The target was the RNA-binding protein KhpA from Thermodesulfobium, or possibly one domain of it. The site was a mostly helical surface, which an 84-residue minibinder met with its first two helices and the loop between them.

Target sequence: MTDFLKITIKNLVEHPAEVLINESVEENSVFYEVYLKPEDVGRVIGRHGQIIDSIRQILKAVGKKKGINYFIEIKEHLVKN

Starting binder: MSDEEIKVKLLRQAAEIIEETEDDEFDDKLLLFAAYASVFLKAERRGEVTPELRSKLEKVKEELRELNEEYYRRQMRLFEELRQ

The predicted pose of the binder on its target:
């Protein structure tokens, strides 16, 4: 799952080297936190949320088969002044 | 068609196929295909396809075909429509 997310998200953004994906595993849940430069957040969300919603649809389909609840959140890097 | 619309269509069809399959190995390869196909189509429209990218895509296509030819053909139909 992480490799799929890396390839997909890095292709969407202007700053692929700044993409950070954290994975947290708890019992039957897997949490992905995707950190991006602020200007790239909209590229991963997509117009009307259609990109992130499509990714969530995939996570739901895979999770149903594996008995895993996948969660993904898009976050900005906190940038110093 | 925009790069965003192409990616959405590839991702959504992959999700639909995954909902129907009983094969985790196929699902893993299908996700890699959807990701690499998106990269490939973006690169092709810009004249930037590398031999490495082409090789990665063709390898995943052959693996998908070997695992389930029917779902492979369904995904390939969309991929080829998006190339037009």
């Amino acid at each position: 799952m992480t490799d799929f997310l890396k390839i997909t998200i890095k292709n969407l953004v202007e700053h692929p080297a700044e993409v950070l994906i954290n994975e947290s595993v708890e019992e039957n849940s897997v949490f992905y936190e995707v950190y991006l430069k602020p200007e790239d957040v909209g590229r991963v969300i997509g117009r009307h949320g259609q990109i992130i919603d499509s990714i969530r649809q995939i996570l739901k389909a895979v999770g149903k088969k594996k008995g895993i609840n996948y969660f993904i959140e898009i976050k900005e890097h906190l940038v110093k002044n | 068609m925009s790069d965003e619309e192409i990616k959405v269509k590839l991702l959504r069809q992959a999700a639909e196929i995954i909902e129907e399959t009983e094969d985790d190995e196929f699902d893993d390869k299908l996700l890699l295909f959807a990701a690499y196909a998106s990269v490939f189509l973006k690169a092709e429209r810009r004249g930037e396809v590398t031999p490495e990218l082409r090789s990665k895509l063709e390898k995943v296509k052959e693996e998908l075909r070997e695992l389930n030819e029917e779902y492979y053909r369904r995904q390939m139909r969309l991929f080829e429509e998006l190339r037009q």

On the target, hydrophobic Phe4, Ile7, Ile51, Ile58, Ala61 and Val62 lay among polar Asn11, Arg47, Gln50, Ser54, Gln57 and Lys65. All structures and binding outcomes here came from computational prediction, with nothing measured. Each design edited the best binder so far, called the parent.

Design 1 made Ile18→Arg in the binder's first helix, where isoleucine had packed against target Ala61, Val62 and Lys65. Predicted binding went down sharply. No reliable pose emerged, plausibly because a positive charge suited neither the hydrophobic patch nor the neighbouring lysine.

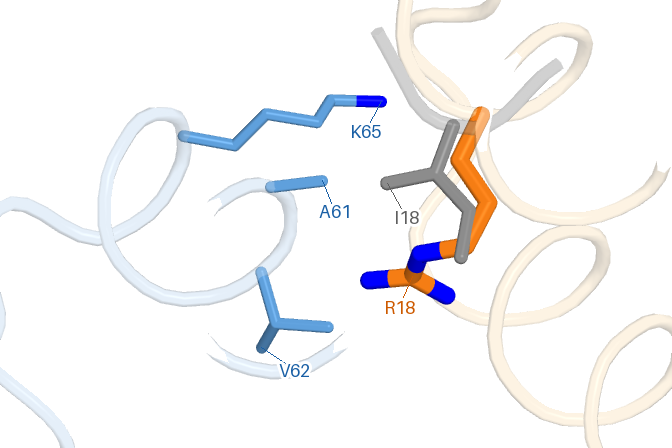
Ile18→Arg beside target Ala61, Val62 and Lys65, with the old side chain gray, the new one orange and target residues blue. In every panel, a dashed line is a polar contact in that particular model; only those that persist from model to model count as bonds in the text.

Design 2 combined Arg12→Ile, Thr21→Val in the loop and Leu31→Phe in the second helix. Arginine and threonine had hydrogen-bonded to target Ser54 and Lys65 respectively, while leucine touched target Met1, Phe4 and Ile58. Relative to the parent, this was predicted to be a far poorer binder. The pose became uncertain, leaving lost hydrogen bonds and added bulk as possible causes.

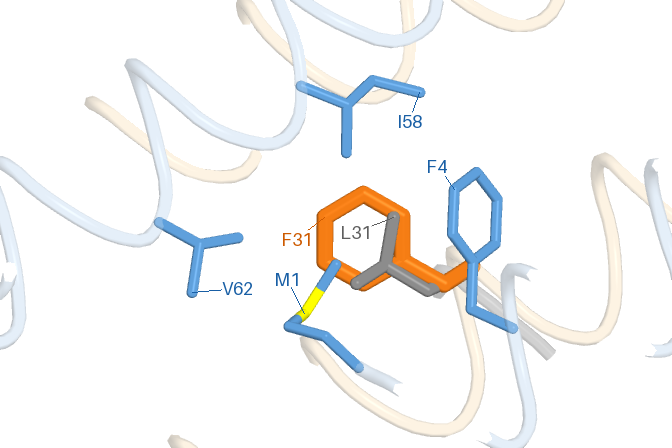
Leu31→Phe with target Met1, Phe4, Ile58 and Val62.

Design 3 made Glu22→Gln, Leu31→Pro and Tyr36→Glu. Glutamate had grazed target Lys65, leucine lay against target Phe4 and Ile58, and tyrosine against target Ile7. For this variant, predicted binding persisted essentially unchanged. Those contacts survived, and a new salt bridge from binder Asp28 to target Lys66 may have offset proline's usual cost in a helix.

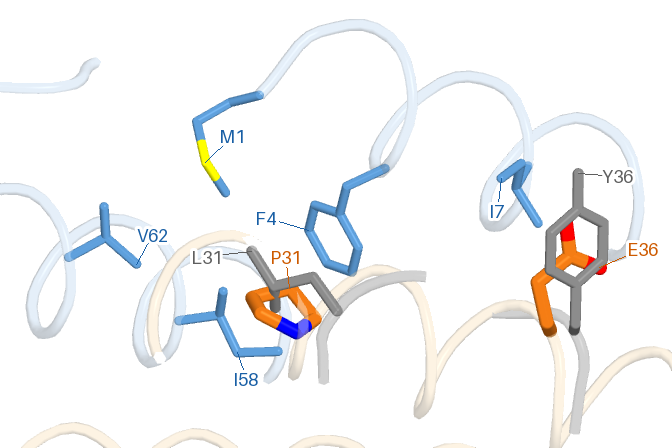
Leu31→Pro and Tyr36→Glu with target Phe4, Ile7 and Ile58.

Design 4 brought together Leu11→Lys, Ala15→Leu and Leu31→Phe, whose original residues all touched target Ile58. With these edits, modelled binding was far down against the parent. No dependable pose remained; a charge and two larger side chains may have overcrowded this hydrophobic spot.

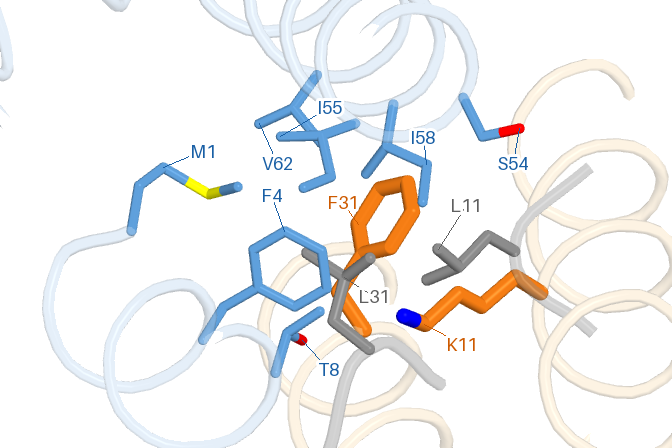
Leu31→Phe and Leu11→Lys with target Phe4, Ser54 and Ile58.

Design 5 made Thr21→Ser, where both backbone and side chain had hydrogen-bonded to target Lys65. Predicted binding stayed put. Serine kept only the backbone bond, suggesting that the other added little.

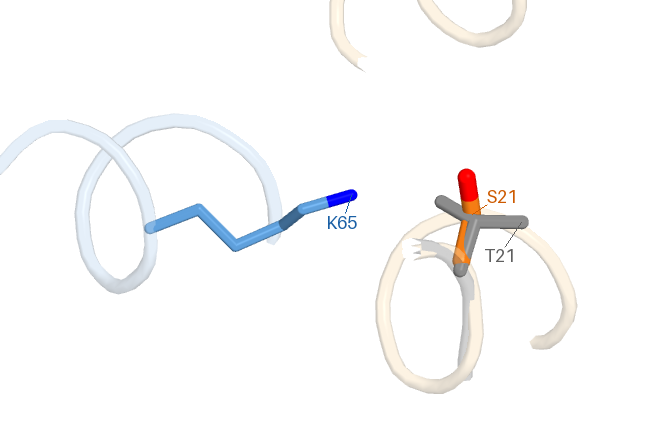
Thr21→Ser beside target Lys65.

Design 6 combined Val8→Leu, Glu19→Arg and Leu31→Phe. Valine had rested on target Gln50 and Ile51, glutamate on target Ala61, and leucine on the target's Phe4 patch. The result was a much poorer predicted binder than the parent. Positions 8 and 31 kept their partners and arginine bonded to target Gln57, so the contacts explained little. Phe31 had now featured in three large losses, making it suspect, though it was never tested alone.

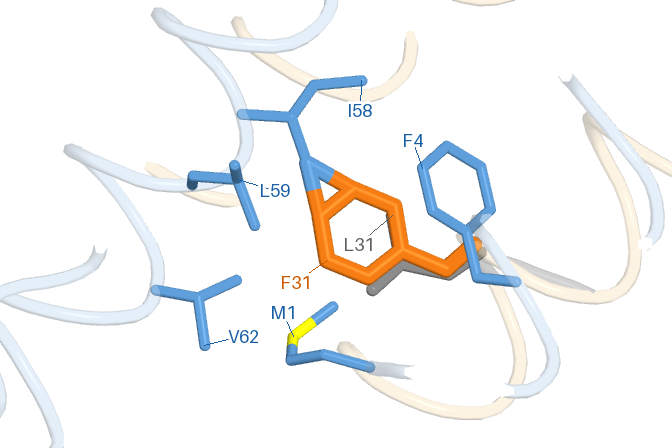
Leu31→Phe with target Met1, Phe4, Ile58, Leu59 and Val62.

Design 7 made Glu4→Asp, Glu16→Asp and Lys42→Tyr. Binder Glu4 had hydrogen-bonded to target Gln50 and the Arg47 backbone, Glu16 had brushed target Gln57, and Lys42 had bonded to the backbone of target Asn11. For this variant, computed binding deteriorated. The shorter Asp4 reached only target Ile51, and the other two lost steady contact, so the losses may have added up.

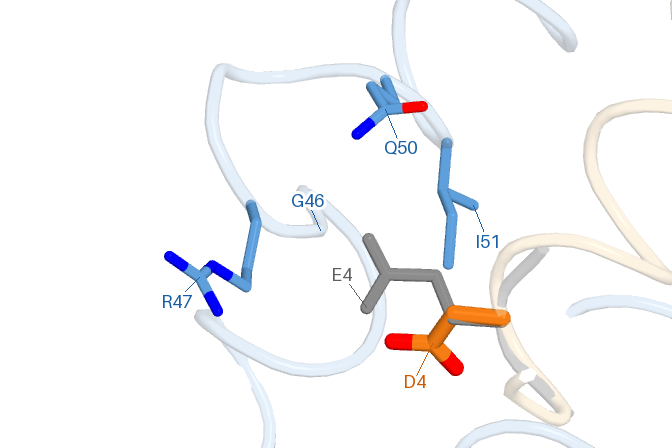
Glu4→Asp with target Gly46, Arg47, Gln50 and Ile51.

Design 8 carried Val8→Arg, Glu19→Asp and Val39→Met, replacing residues that packed on target Gln50 and Ile51, Ala61, and Asn11 respectively. Predicted binding was down against the parent. Arginine bonded to Gln50 but left Ile51, aspartate scarcely reached Ala61, and methionine stayed on Asn11. A new hydrogen bond perhaps could not repay the lost packing.

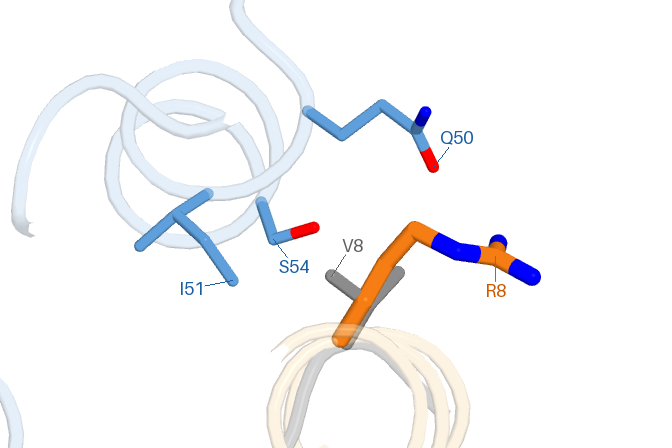
Val8→Arg with target Gln50, Ile51 and Ser54.

Design 9 made Leu11→His, where leucine had touched target Phe4, Ser54 and Ile58. Modelled binding held level. Histidine kept all three contacts and bonded to Ser54 as binder Arg12 let go of it, apparently an even exchange.

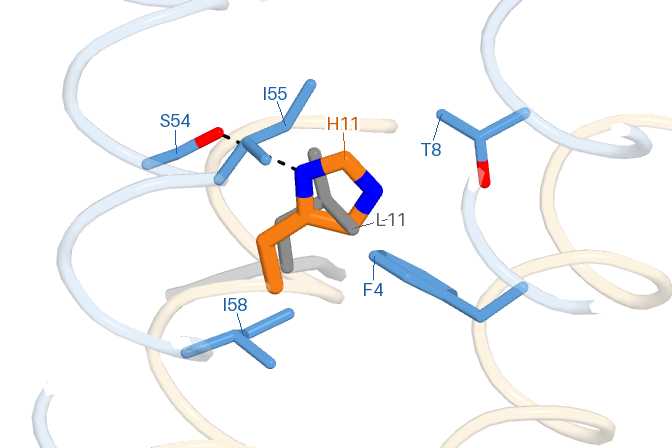
Leu11→His with target Phe4, Ser54 and Ile58.

Design 10 combined Glu4→Met, Thr21→Gly and Asp27→Asn. Glutamate had bonded to target Arg47 and Gln50, while threonine and aspartate held target Lys65, the latter by a salt bridge. Relative to the parent, this was a poorer predicted binder. Methionine packed without hydrogen bonds, glycine kept just the backbone bond, and asparagine hardly touched Lys65. Binder Ile18 also lost Lys65, perhaps because glycine loosened the loop, but no edit could be singled out.

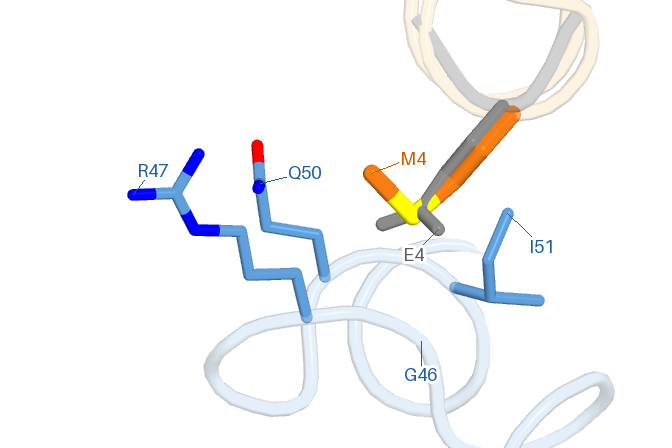
Glu4→Met with target Gly46, Arg47, Gln50 and Ile51.

Design 11 made Lys7→Val, Leu11→Asn and Val39→Ala. Lysine had bonded to target Asn11 and packed on target Leu12 and Ile51, leucine sat by target Phe4, Ser54 and Ile58, and valine met target Asn11. For this variant, predicted binding improved, and it became the parent. The binder's new Asn11 took over the bond to target Ser54 and still touched Ile58, Val7 made only glancing contacts, and Ala39 kept its partner. Smaller side chains, with one charge removed, may have fitted more comfortably, though the credit could not be divided.

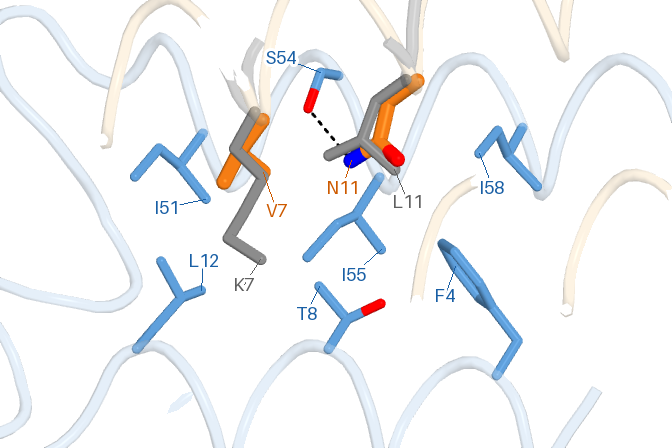
Leu11→Asn and Lys7→Val with target Leu12, Ile51, Ser54 and Ile58.

Design 12 tried Glu4→Met, Val8→Ala and Ala15→Ile. Glutamate and valine had both met target Gln50 and Ile51, and alanine target Gln57 and Ile58. Computed binding was down against the new parent. Methionine lost the hydrogen bonds and shifted to target Arg43, Ala8 barely reached its partners, and isoleucine added target Ser54. Thinner packing at position 8 or crowding at 15 could have contributed.

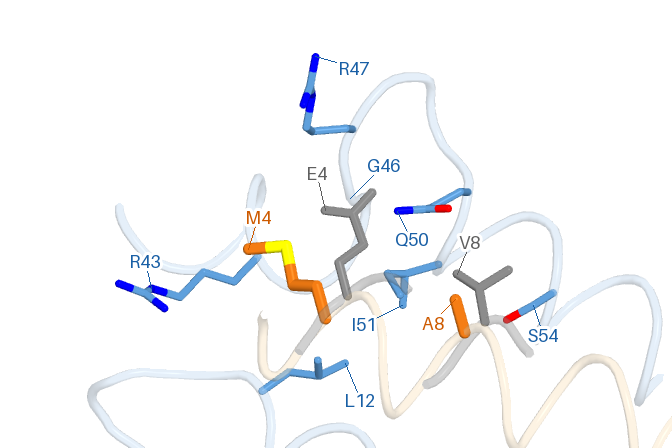
Glu4→Met and Val8→Ala with target Arg43, Arg47, Gln50 and Ile51.

Design 13 revisited Thr21→Ser, with threonine still bonded twice to target Lys65. Predicted binding stayed where it was. Again the backbone bond remained and seemed sufficient.

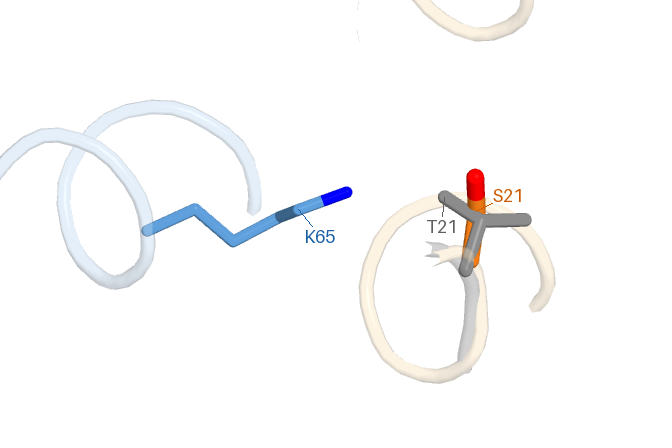
Thr21→Ser next to target Lys65.

Design 14 made Asp27→Ile in the second helix, where aspartate had formed a salt bridge with target Lys65. Relative to the parent, this was predicted to be a better binder, and it was carried forward. Isoleucine only brushed target Val62 and Lys65, but binder Glu22 took up the salt bridge, the Glu19 backbone bonded to the lysine, and binder Ala14 reached target Ile58. The benefit probably came from this rearrangement more than from isoleucine's own packing.

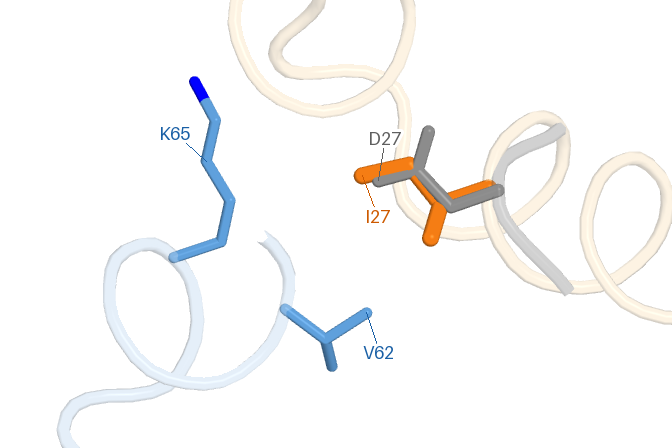
Asp27→Ile with target Val62 and Lys65.

Design 15 combined Ala15→Val, Leu32→Met and Ala39→Val. The old residues had respectively touched target Gln57 and Ile58, grazed target Asp3 and Ile7, and met target Asn11. For this variant, modelled binding remained about the same. Both valines kept those partners and methionine packed on Asp3, suggesting room for modest growth.

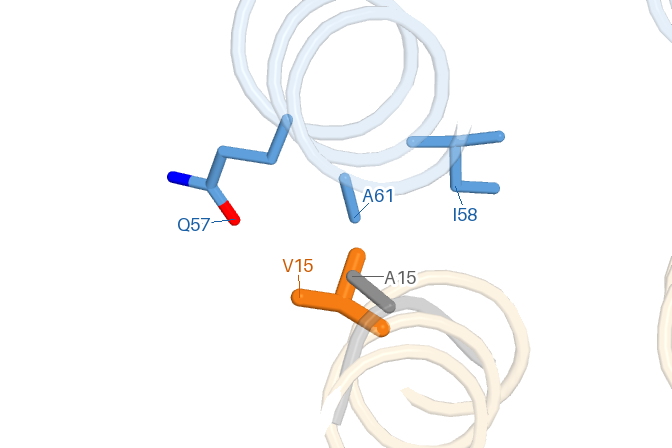
Ala15→Val with target Gln57, Ile58 and Ala61.

Design 16 made Asn11→Ala, Arg12→Ile and Tyr36→Lys. The binder's asparagine had bonded to target Ser54, arginine had skimmed target Gln57, and tyrosine had packed on target Ile7. Predicted binding was far down against the parent. Alanine could not bond to Ser54, isoleucine still skimmed Gln57, and lysine nearly lost Ile7. Leaving the serine without its partner was one plausible cause among several.

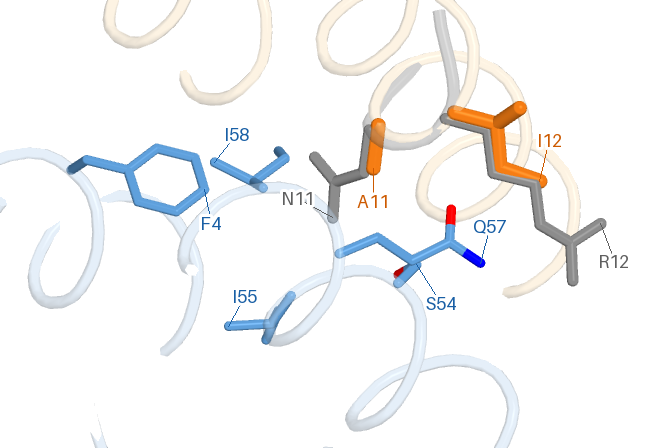
Asn11→Ala and Arg12→Ile with target Ser54, Gln57 and Ile58.

Design 17 made Glu4→Asn, where glutamate now had a salt bridge to target Arg47 as well as its hydrogen bonds. Computed binding stayed put. Asparagine touched only target Ile51, so that polar network appeared dispensable, and its loss alone was unlikely to explain the earlier declines involving position 4.

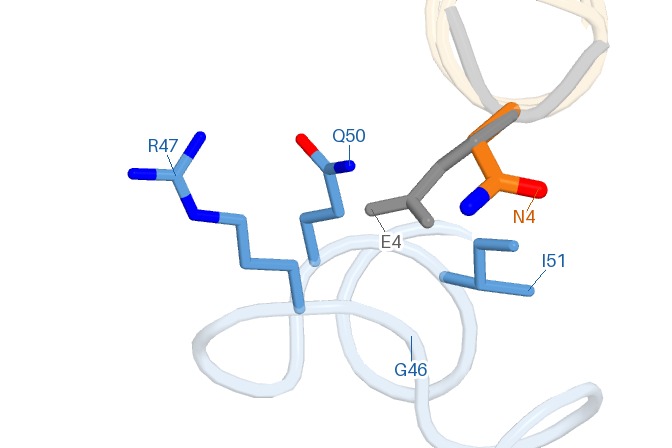
Glu4→Asn with target Gly46, Arg47, Gln50 and Ile51.

Design 18 combined Ser2→Met, Leu31→Gln and Ala34→Ile. Serine had grazed target Arg47, leucine had packed on target Phe4 and Ile58, and alanine had just reached Phe4. Relative to the parent, this was a poorer predicted binder. Methionine found no steady partner, glutamine traded Ile58 for target Val62, and isoleucine met Phe4 and Ile58 while binder Ala14 and Ala15 lost Ile58. The added bulk may have pushed the first helix away.

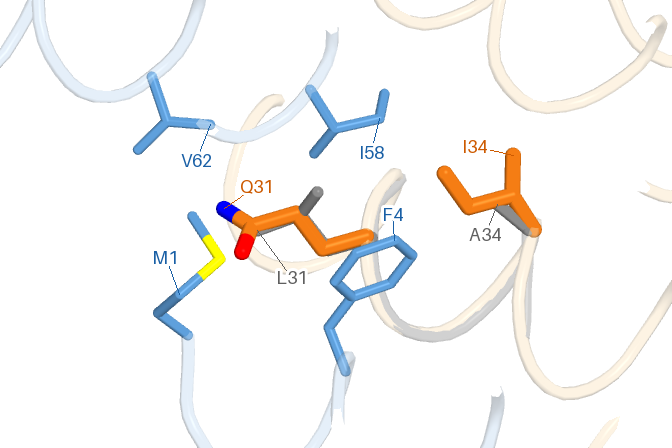
Leu31→Gln and Ala34→Ile with target Met1, Phe4, Ile58 and Val62.

The best overall was design 14, carrying Lys7→Val, Leu11→Asn, Asp27→Ile and Val39→Ala. It was predicted to bind far better than the starting binder, with a confidently modelled interface.

Final binder: MSDEEIVVKLNRQAAEIIEETEDDEFIDKLLLFAAYASAFLKAERRGEVTPELRSKLEKVKEELRELNEEYYRRQMRLFEELRQ

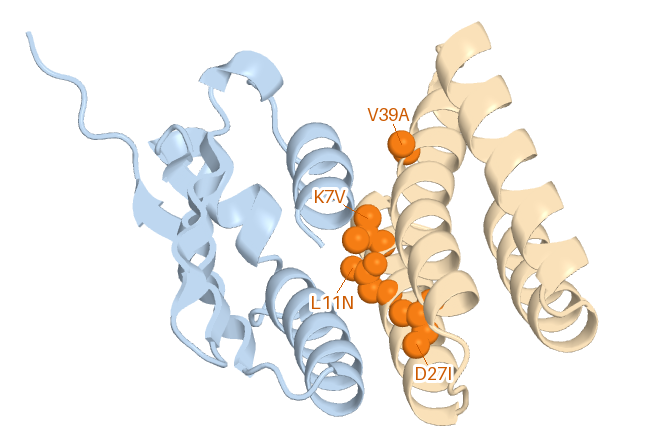
The final complex, with the target pale blue, the binder pale orange and side chains that differ from the start as orange spheres.

The predictions favored compact hydrophobic packing along the target's helices: binder Val8 on target Ile51, Ile18 on target Ala61 and Val62, and Leu31 with small residues at 14 and 15 around target Phe4 and Ile58. Binder Ala35 and Tyr36 covered target Ile7, while Ala39 and Lys42 met target Asn11. The favored polar contacts were asparagine at binder position 11 bonding to target Ser54, and binder Glu22 and nearby backbone holding target Lys65, an arrangement that came with isoleucine at 27. Binder position 21 accepted serine and position 4 asparagine. The clearest thing to avoid was arginine at 18. Less certainly, since these edits came in groups, the predictions disfavored phenylalanine at 31, large side chains crowding target Ile58, and lysine or alanine at binder position 11.